The site considered here, on a DUF4375 domain-containing protein, poses a problem of mixed chemistry. Its largely helical surface sets aromatic and aliphatic side chains among acidic and basic ones, so a binder has to cover nonpolar surface without burying unpaired charge. None of these binders has been made or assayed; all structures and outcomes are computed.

Target sequence: MAYQHSAQSEGAWNDRSFLFQMANIGSEIFRALKWQGKDKGIAERAFFRSLELFDLTAGDHKNRARLKEILRSREAWADFFYFDNDYNTTREQWEKYFLEFNYAANNNK

Starting minibinder, 81 residues: MSLEEAKEEAKKKIIEAIRAAEKAPPPIEIQREARKAIKALEKAGATKQQAKDILAYVRKKLKGLNPPGERLLQYLEARVD

All changes are in the binder, and each variant is built on and compared with the current lead, initially this starting design.

The first variant combines p.Arg35Val, p.Tyr75His and p.Arg79Glu. Arg35 (helix 2) and Arg79 (helix 4) both form salt bridges with target Glu75 and Asp86, while Tyr75 hydrogen-bonds to target Asp55. Predicted binding is greatly reduced. No reliable binding mode emerges, plausibly because two positive charges disappear and a carboxylate now faces an acidic patch.

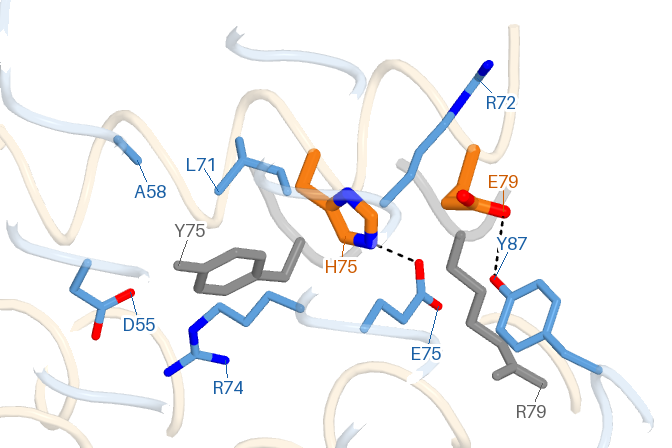
The p.Tyr75His and p.Arg79Glu changes near target Asp55, Arg74 and Glu75, with old side chains gray, new ones orange and target residues blue. These views use one predicted model apiece and draw its polar contacts as dashes; the discussion ignores those that don't recur across predictions.

The pair p.Gln31Leu and p.Tyr75Ile replaces two hydrogen-bonding residues: Gln31 in helix 2 bonds to target Arg74 and Glu75, and Tyr75 to target Asp55. This variant is a better predicted binder and becomes the current lead. Leu31 retains packing against target Phe83, Ile75 lies against target Arg74 and Glu75, and binder Arg71 gains a salt bridge to target Asp55. Nonpolar side chains may be cheaper to bury here, though neither change is tested alone.

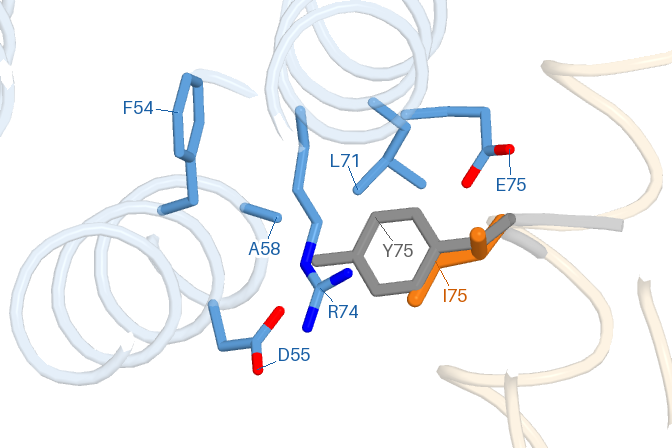
The p.Tyr75Ile change beside target Leu71, Arg74 and Glu75.

Next come p.Ile28Tyr, p.Leu31Trp and p.Asp81Phe. Ile28 in helix 2 sits against target Phe48, Tyr82 and Phe83, Leu31 shares that last ring, and the terminal Asp81 pairs with target Lys68 and Arg72. The result is a much poorer predicted binder, with no dependable placement. The larger rings may crowd the aromatic patch, and phenylalanine cannot form salt bridges.

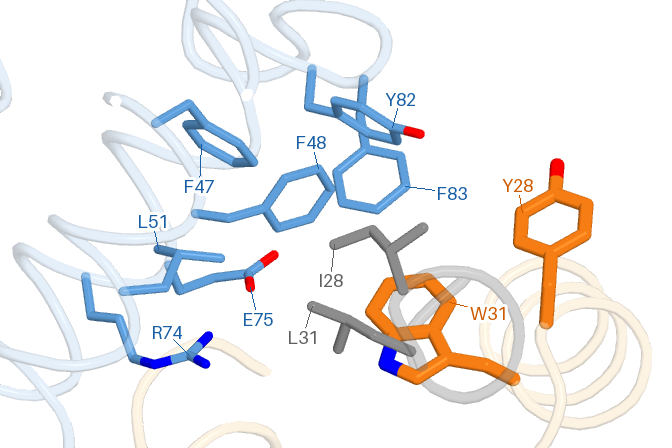
The p.Ile28Tyr and p.Leu31Trp changes overlaid on the earlier pose, with target Phe48, Tyr82 and Phe83.

With p.Ile28Val and p.Asp81Gln, the residue on the aromatic patch shrinks and the partner of target Lys68 and Arg72 loses its charge. Predicted binding is sharply reduced. The interface cannot be modelled with confidence, and either lost packing or lost charge pairing could be responsible.

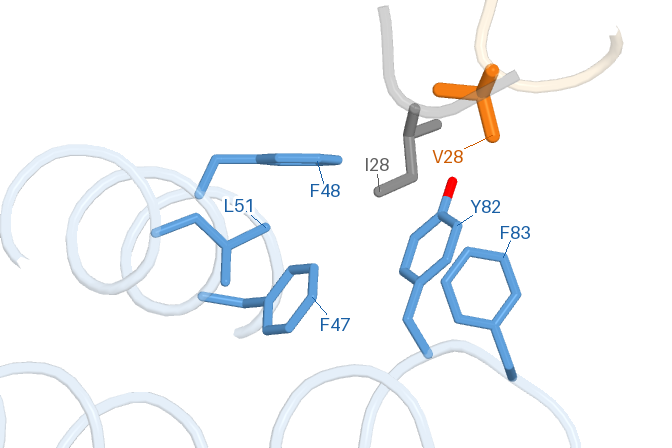
The p.Ile28Val change overlaid on the earlier pose, with target Phe47, Phe48, Tyr82 and Phe83.

Another variant, p.Arg32Ala with p.Ile75Ala, alters a helix 2 contact with target Phe83 and a helix 4 contact with target Arg74 and Glu75. It is a far poorer predicted binder. Its placement is uncertain; alanine is probably too short to maintain packing at one or both positions.

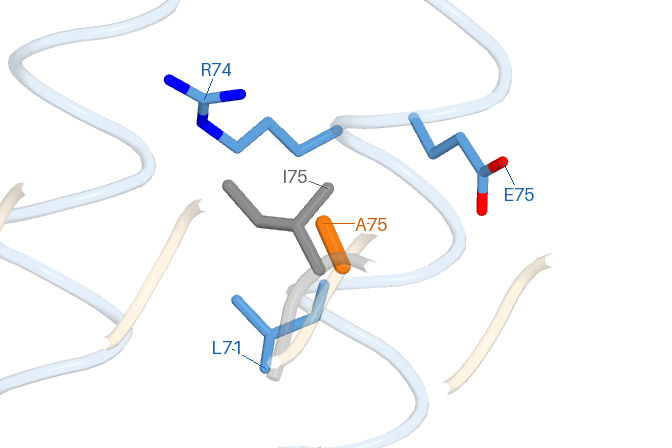
The p.Ile75Ala change with target Leu71, Arg74 and Glu75.

The changes p.Ile28Tyr and p.Lys39Asn affect the isoleucine on the aromatic patch and a helix 2 lysine paired with target Asp84 and Asp86. A large reduction in predicted binding follows, without a trustworthy complex. Both Tyr28 variants fare badly, consistent with limited room, but each also removes a charged contact.

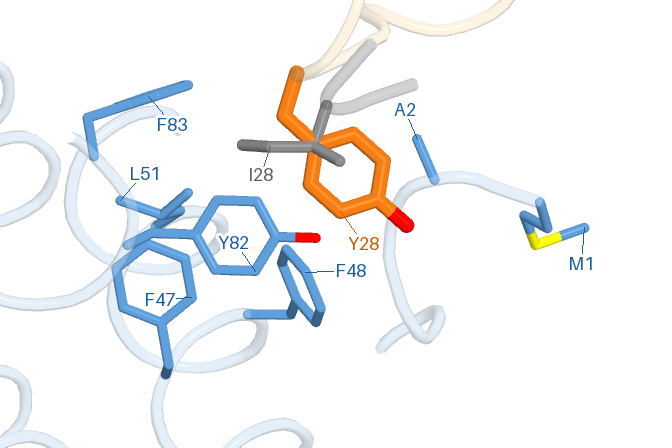
The p.Ile28Tyr change among target Phe47, Phe48, Tyr82 and Phe83.

In p.Leu31Gly, p.Gln74Met and p.Arg79Ala, the outgoing residues respectively touch target Phe83, target Leu71, and target Glu75, Asp86 and Tyr87. Predicted binding is strongly reduced. New contacts cannot be assigned, but glycine may cost both packing and helix stability, and alanine cannot pair with acids.

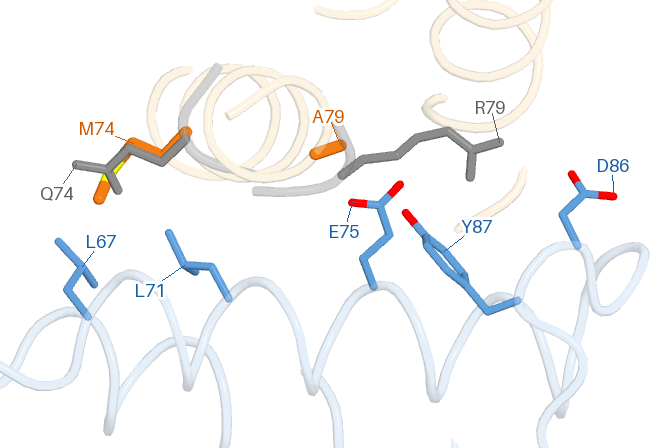
The p.Arg79Ala and p.Gln74Met changes with target Leu71, Glu75, Asp86 and Tyr87.

Along helix 2, p.Arg32Glu, p.Arg35Lys and p.Lys39Ser come together. Both arginines rest on target Phe83; Arg35 also pairs with target Glu75, Asp79 and Asp86, and Lys39 with target Asp84 and Asp86. This makes a much poorer predicted binder with no settled orientation. The helix probably loses its charge complementarity to the acidic patch, and whether lysine alone could replace Arg35 remains open.

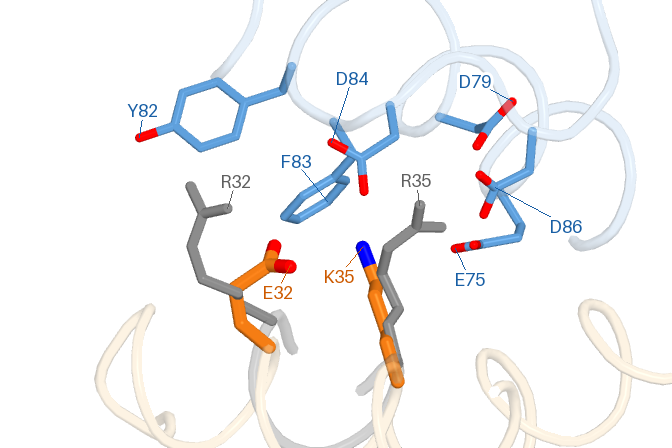
The p.Arg35Lys and p.Arg32Glu changes overlaid on the earlier pose, with target Asp79, Phe83 and Asp86.

The changes p.Pro27Tyr, p.Gly64Asn and p.Pro68Gln involve two loop residues and one in helix 4, none in stable contact with the target. Predicted binding is improved, and all three pass into the current lead. Tyr27 hydrogen-bonds to target Arg74, while the other two still make no lasting contact. The added bond is a likely contributor, although effects on the binder's backbone cannot be excluded.

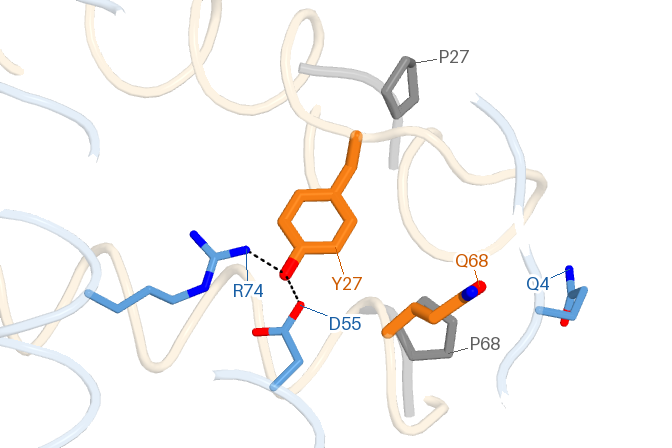
The p.Pro27Tyr and p.Pro68Gln changes with target Gln4, Asp55 and Arg74.

In helices 1 and 2, p.Ile14Phe and p.Ala37Val enlarge residues that do not engage the target. Predicted binding is essentially unchanged, and neither is retained. Both new side chains stay off the interface, which may explain the outcome, although binder Arg71 gains packing against target Asp55.

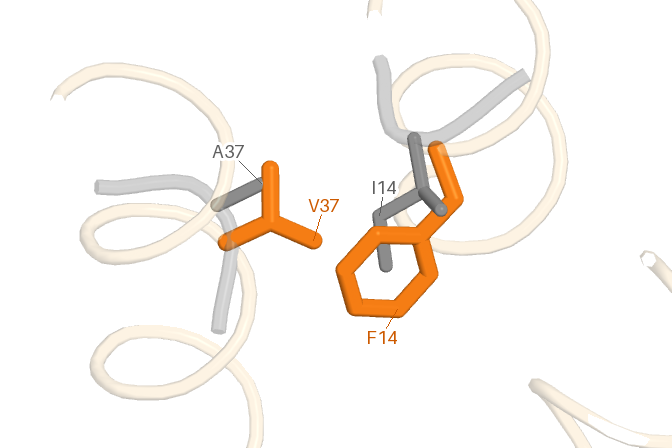
The p.Ile14Phe and p.Ala37Val changes, with no target residue near enough to draw.

Toward the C terminus lie p.Arg71Tyr, p.Ala78Asp and p.Asp81Trp. Arg71 pairs with target Asp55, Ala78 touches target Leu71, and Asp81 bridges target Lys68 and Arg72. Predicted binding is greatly reduced, and no credible complex forms. Removing both charged partners while placing a carboxylate against leucine is a plausible cause.

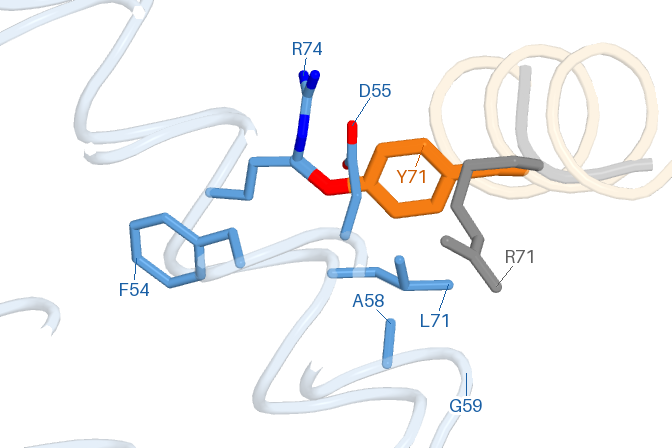
The p.Arg71Tyr change with target Asp55, Ala58 and Leu71.

A further variant carries p.Pro26Gly, p.Ala37Val and p.Lys60Ser. Only the loop residue Pro26 reaches the target, grazing its Met1. The variant is a far poorer predicted binder. Gly26 brushes target Tyr3, and contacts shift elsewhere: binder Leu31 leaves target Phe83, and binder Arg35 loses its salt bridge to target Glu75. A more flexible loop may let helix 2 slip.

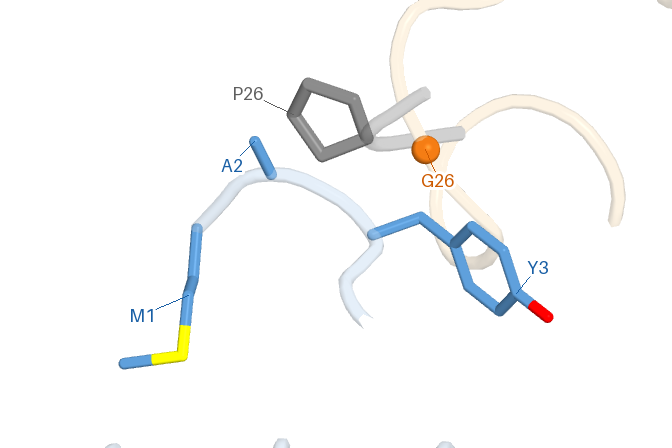
The p.Pro26Gly change beside target Met1, Ala2 and Tyr3.

The set p.Glu29Arg, p.Arg32Lys and p.Arg79Met replaces, respectively, a hydrogen-bond partner of target Tyr82, a neighbor of target Phe83, and the arginine bridging target Glu75 and Asp86. Predicted binding is much reduced. The complex is too uncertain to interpret, but every variant removing Arg79 fares badly, suggesting that its charge matters.

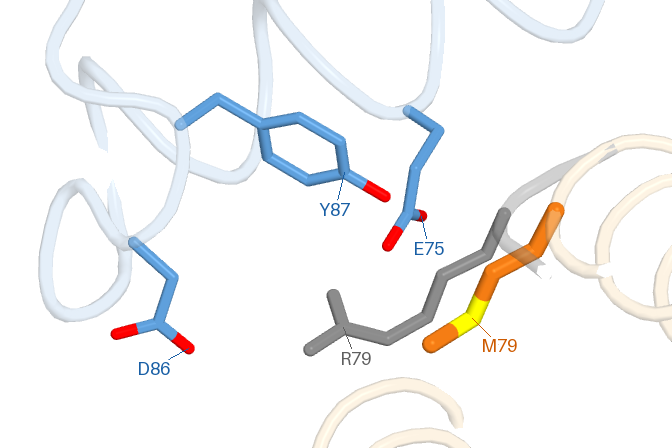
The p.Arg79Met change with target Glu75, Asp86 and Tyr87.

The changes p.Ala24Asn, p.Ile30Ser and p.Ile54Val fall in a loop, helix 2 and helix 3, at positions without persistent target contacts. This is a much better predicted binder and becomes the current lead. The new residues also stay off the target, yet binder Pro26 now packs against target Tyr3 and Phe48, and binder Ile75 reaches target Leu71. Salt bridges from binder Arg71 to target Asp55 and binder Arg79 to target Asp86 are lost. The binder may seat differently, but direct contacts do not explain the size of the gain.

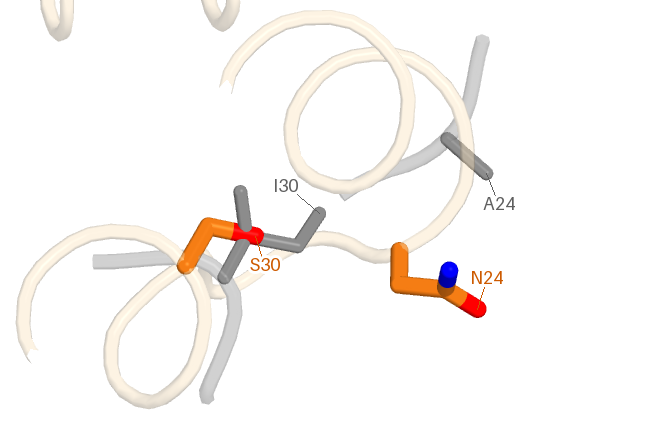
The p.Ala24Asn and p.Ile30Ser changes, with no target residue within drawing range.

Next, p.Glu29Phe, p.Lys39Gly and p.Gln68His are combined. Glu29 now only skims target Tyr82, Lys39 pairs with target Asp86, and Gln68 has no regular partner. Predicted binding is sharply reduced. Phe29 likewise only skims the tyrosine, Gly39 and His68 make no stable contact, and binder Arg35 stops packing against target Phe83. The lost salt bridge and a glycine within helix 2 are likely contributors.

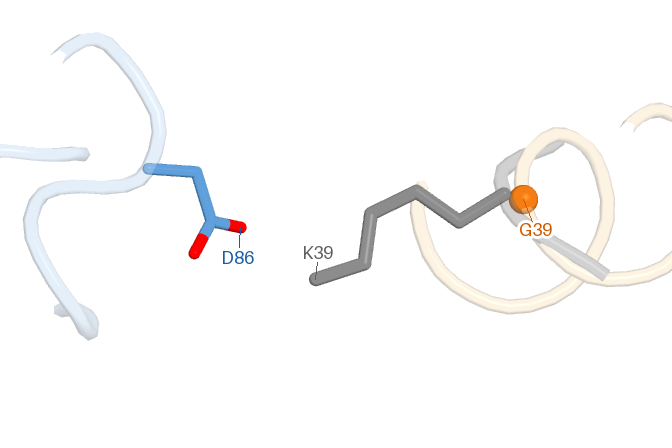
The p.Lys39Gly change opposite target Asp86.

Another variant joins p.Ser2Glu, p.Tyr27Asn and p.Ile28Val. Ser2 lies off the interface, Tyr27 hydrogen-bonds to target Asp55 and Arg74, and Ile28 occupies the aromatic patch. The outcome is a far poorer predicted binder. Val28 keeps the same aromatic partners, whereas Glu2 and Asn27 have no steady ones. Asparagine is probably too short to replace tyrosine, though valine, present in two poorer variants, may also contribute.

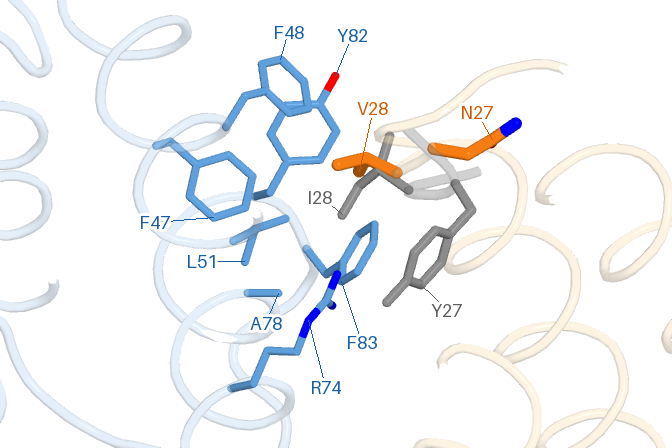
The p.Ile28Val and p.Tyr27Asn changes with target Phe48, Arg74, Tyr82 and Phe83.

The best design overall carries p.Ala24Asn, p.Pro27Tyr, p.Ile30Ser, p.Gln31Leu, p.Ile54Val, p.Gly64Asn, p.Pro68Gln and p.Tyr75Ile. Its interface is confidently modelled, and predicted binding is greatly improved over the start.

Final sequence: MSLEEAKEEAKKKIIEAIRAAEKNPPYIESLREARKAIKALEKAGATKQQAKDVLAYVRKKLKNLNPQGERLLQILEARVD

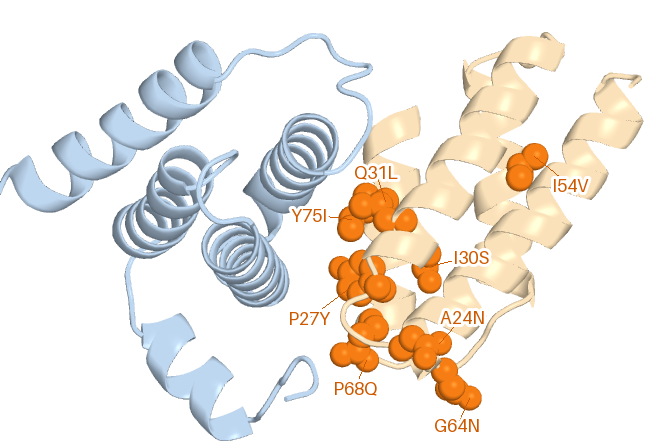
The whole final complex, with the target pale blue, the binder pale orange and side chains that differ from the start as orange spheres.

The predictions favor a binder that covers the target's nonpolar surface with medium-sized side chains and pairs the surrounding charges. Binder Pro26, Ile28, Leu31 and Arg32 together cover target Tyr3, Phe47, Phe48, Tyr82 and Phe83, while binder Ile75 lies over target Leu71. Binder position 27 suits a long, hydrogen-bonding aromatic that reaches target Asp55 and Arg74, with binder Arg71 also contacting that aspartate. Positive residues at binder positions 35, 39 and 79 meet target Glu75, Asp79 and Asp86, and an acid at binder position 81 meets target Lys68.

Because the changes come in groups, these preferences are inferences. The predictions disfavor removing or reversing those charges, placing bulky rings at positions 28 and 31, trimming the packing residues, and introducing glycine in or just before helix 2. They also reward some changes away from the interface, which may alter how the contacting residues sit.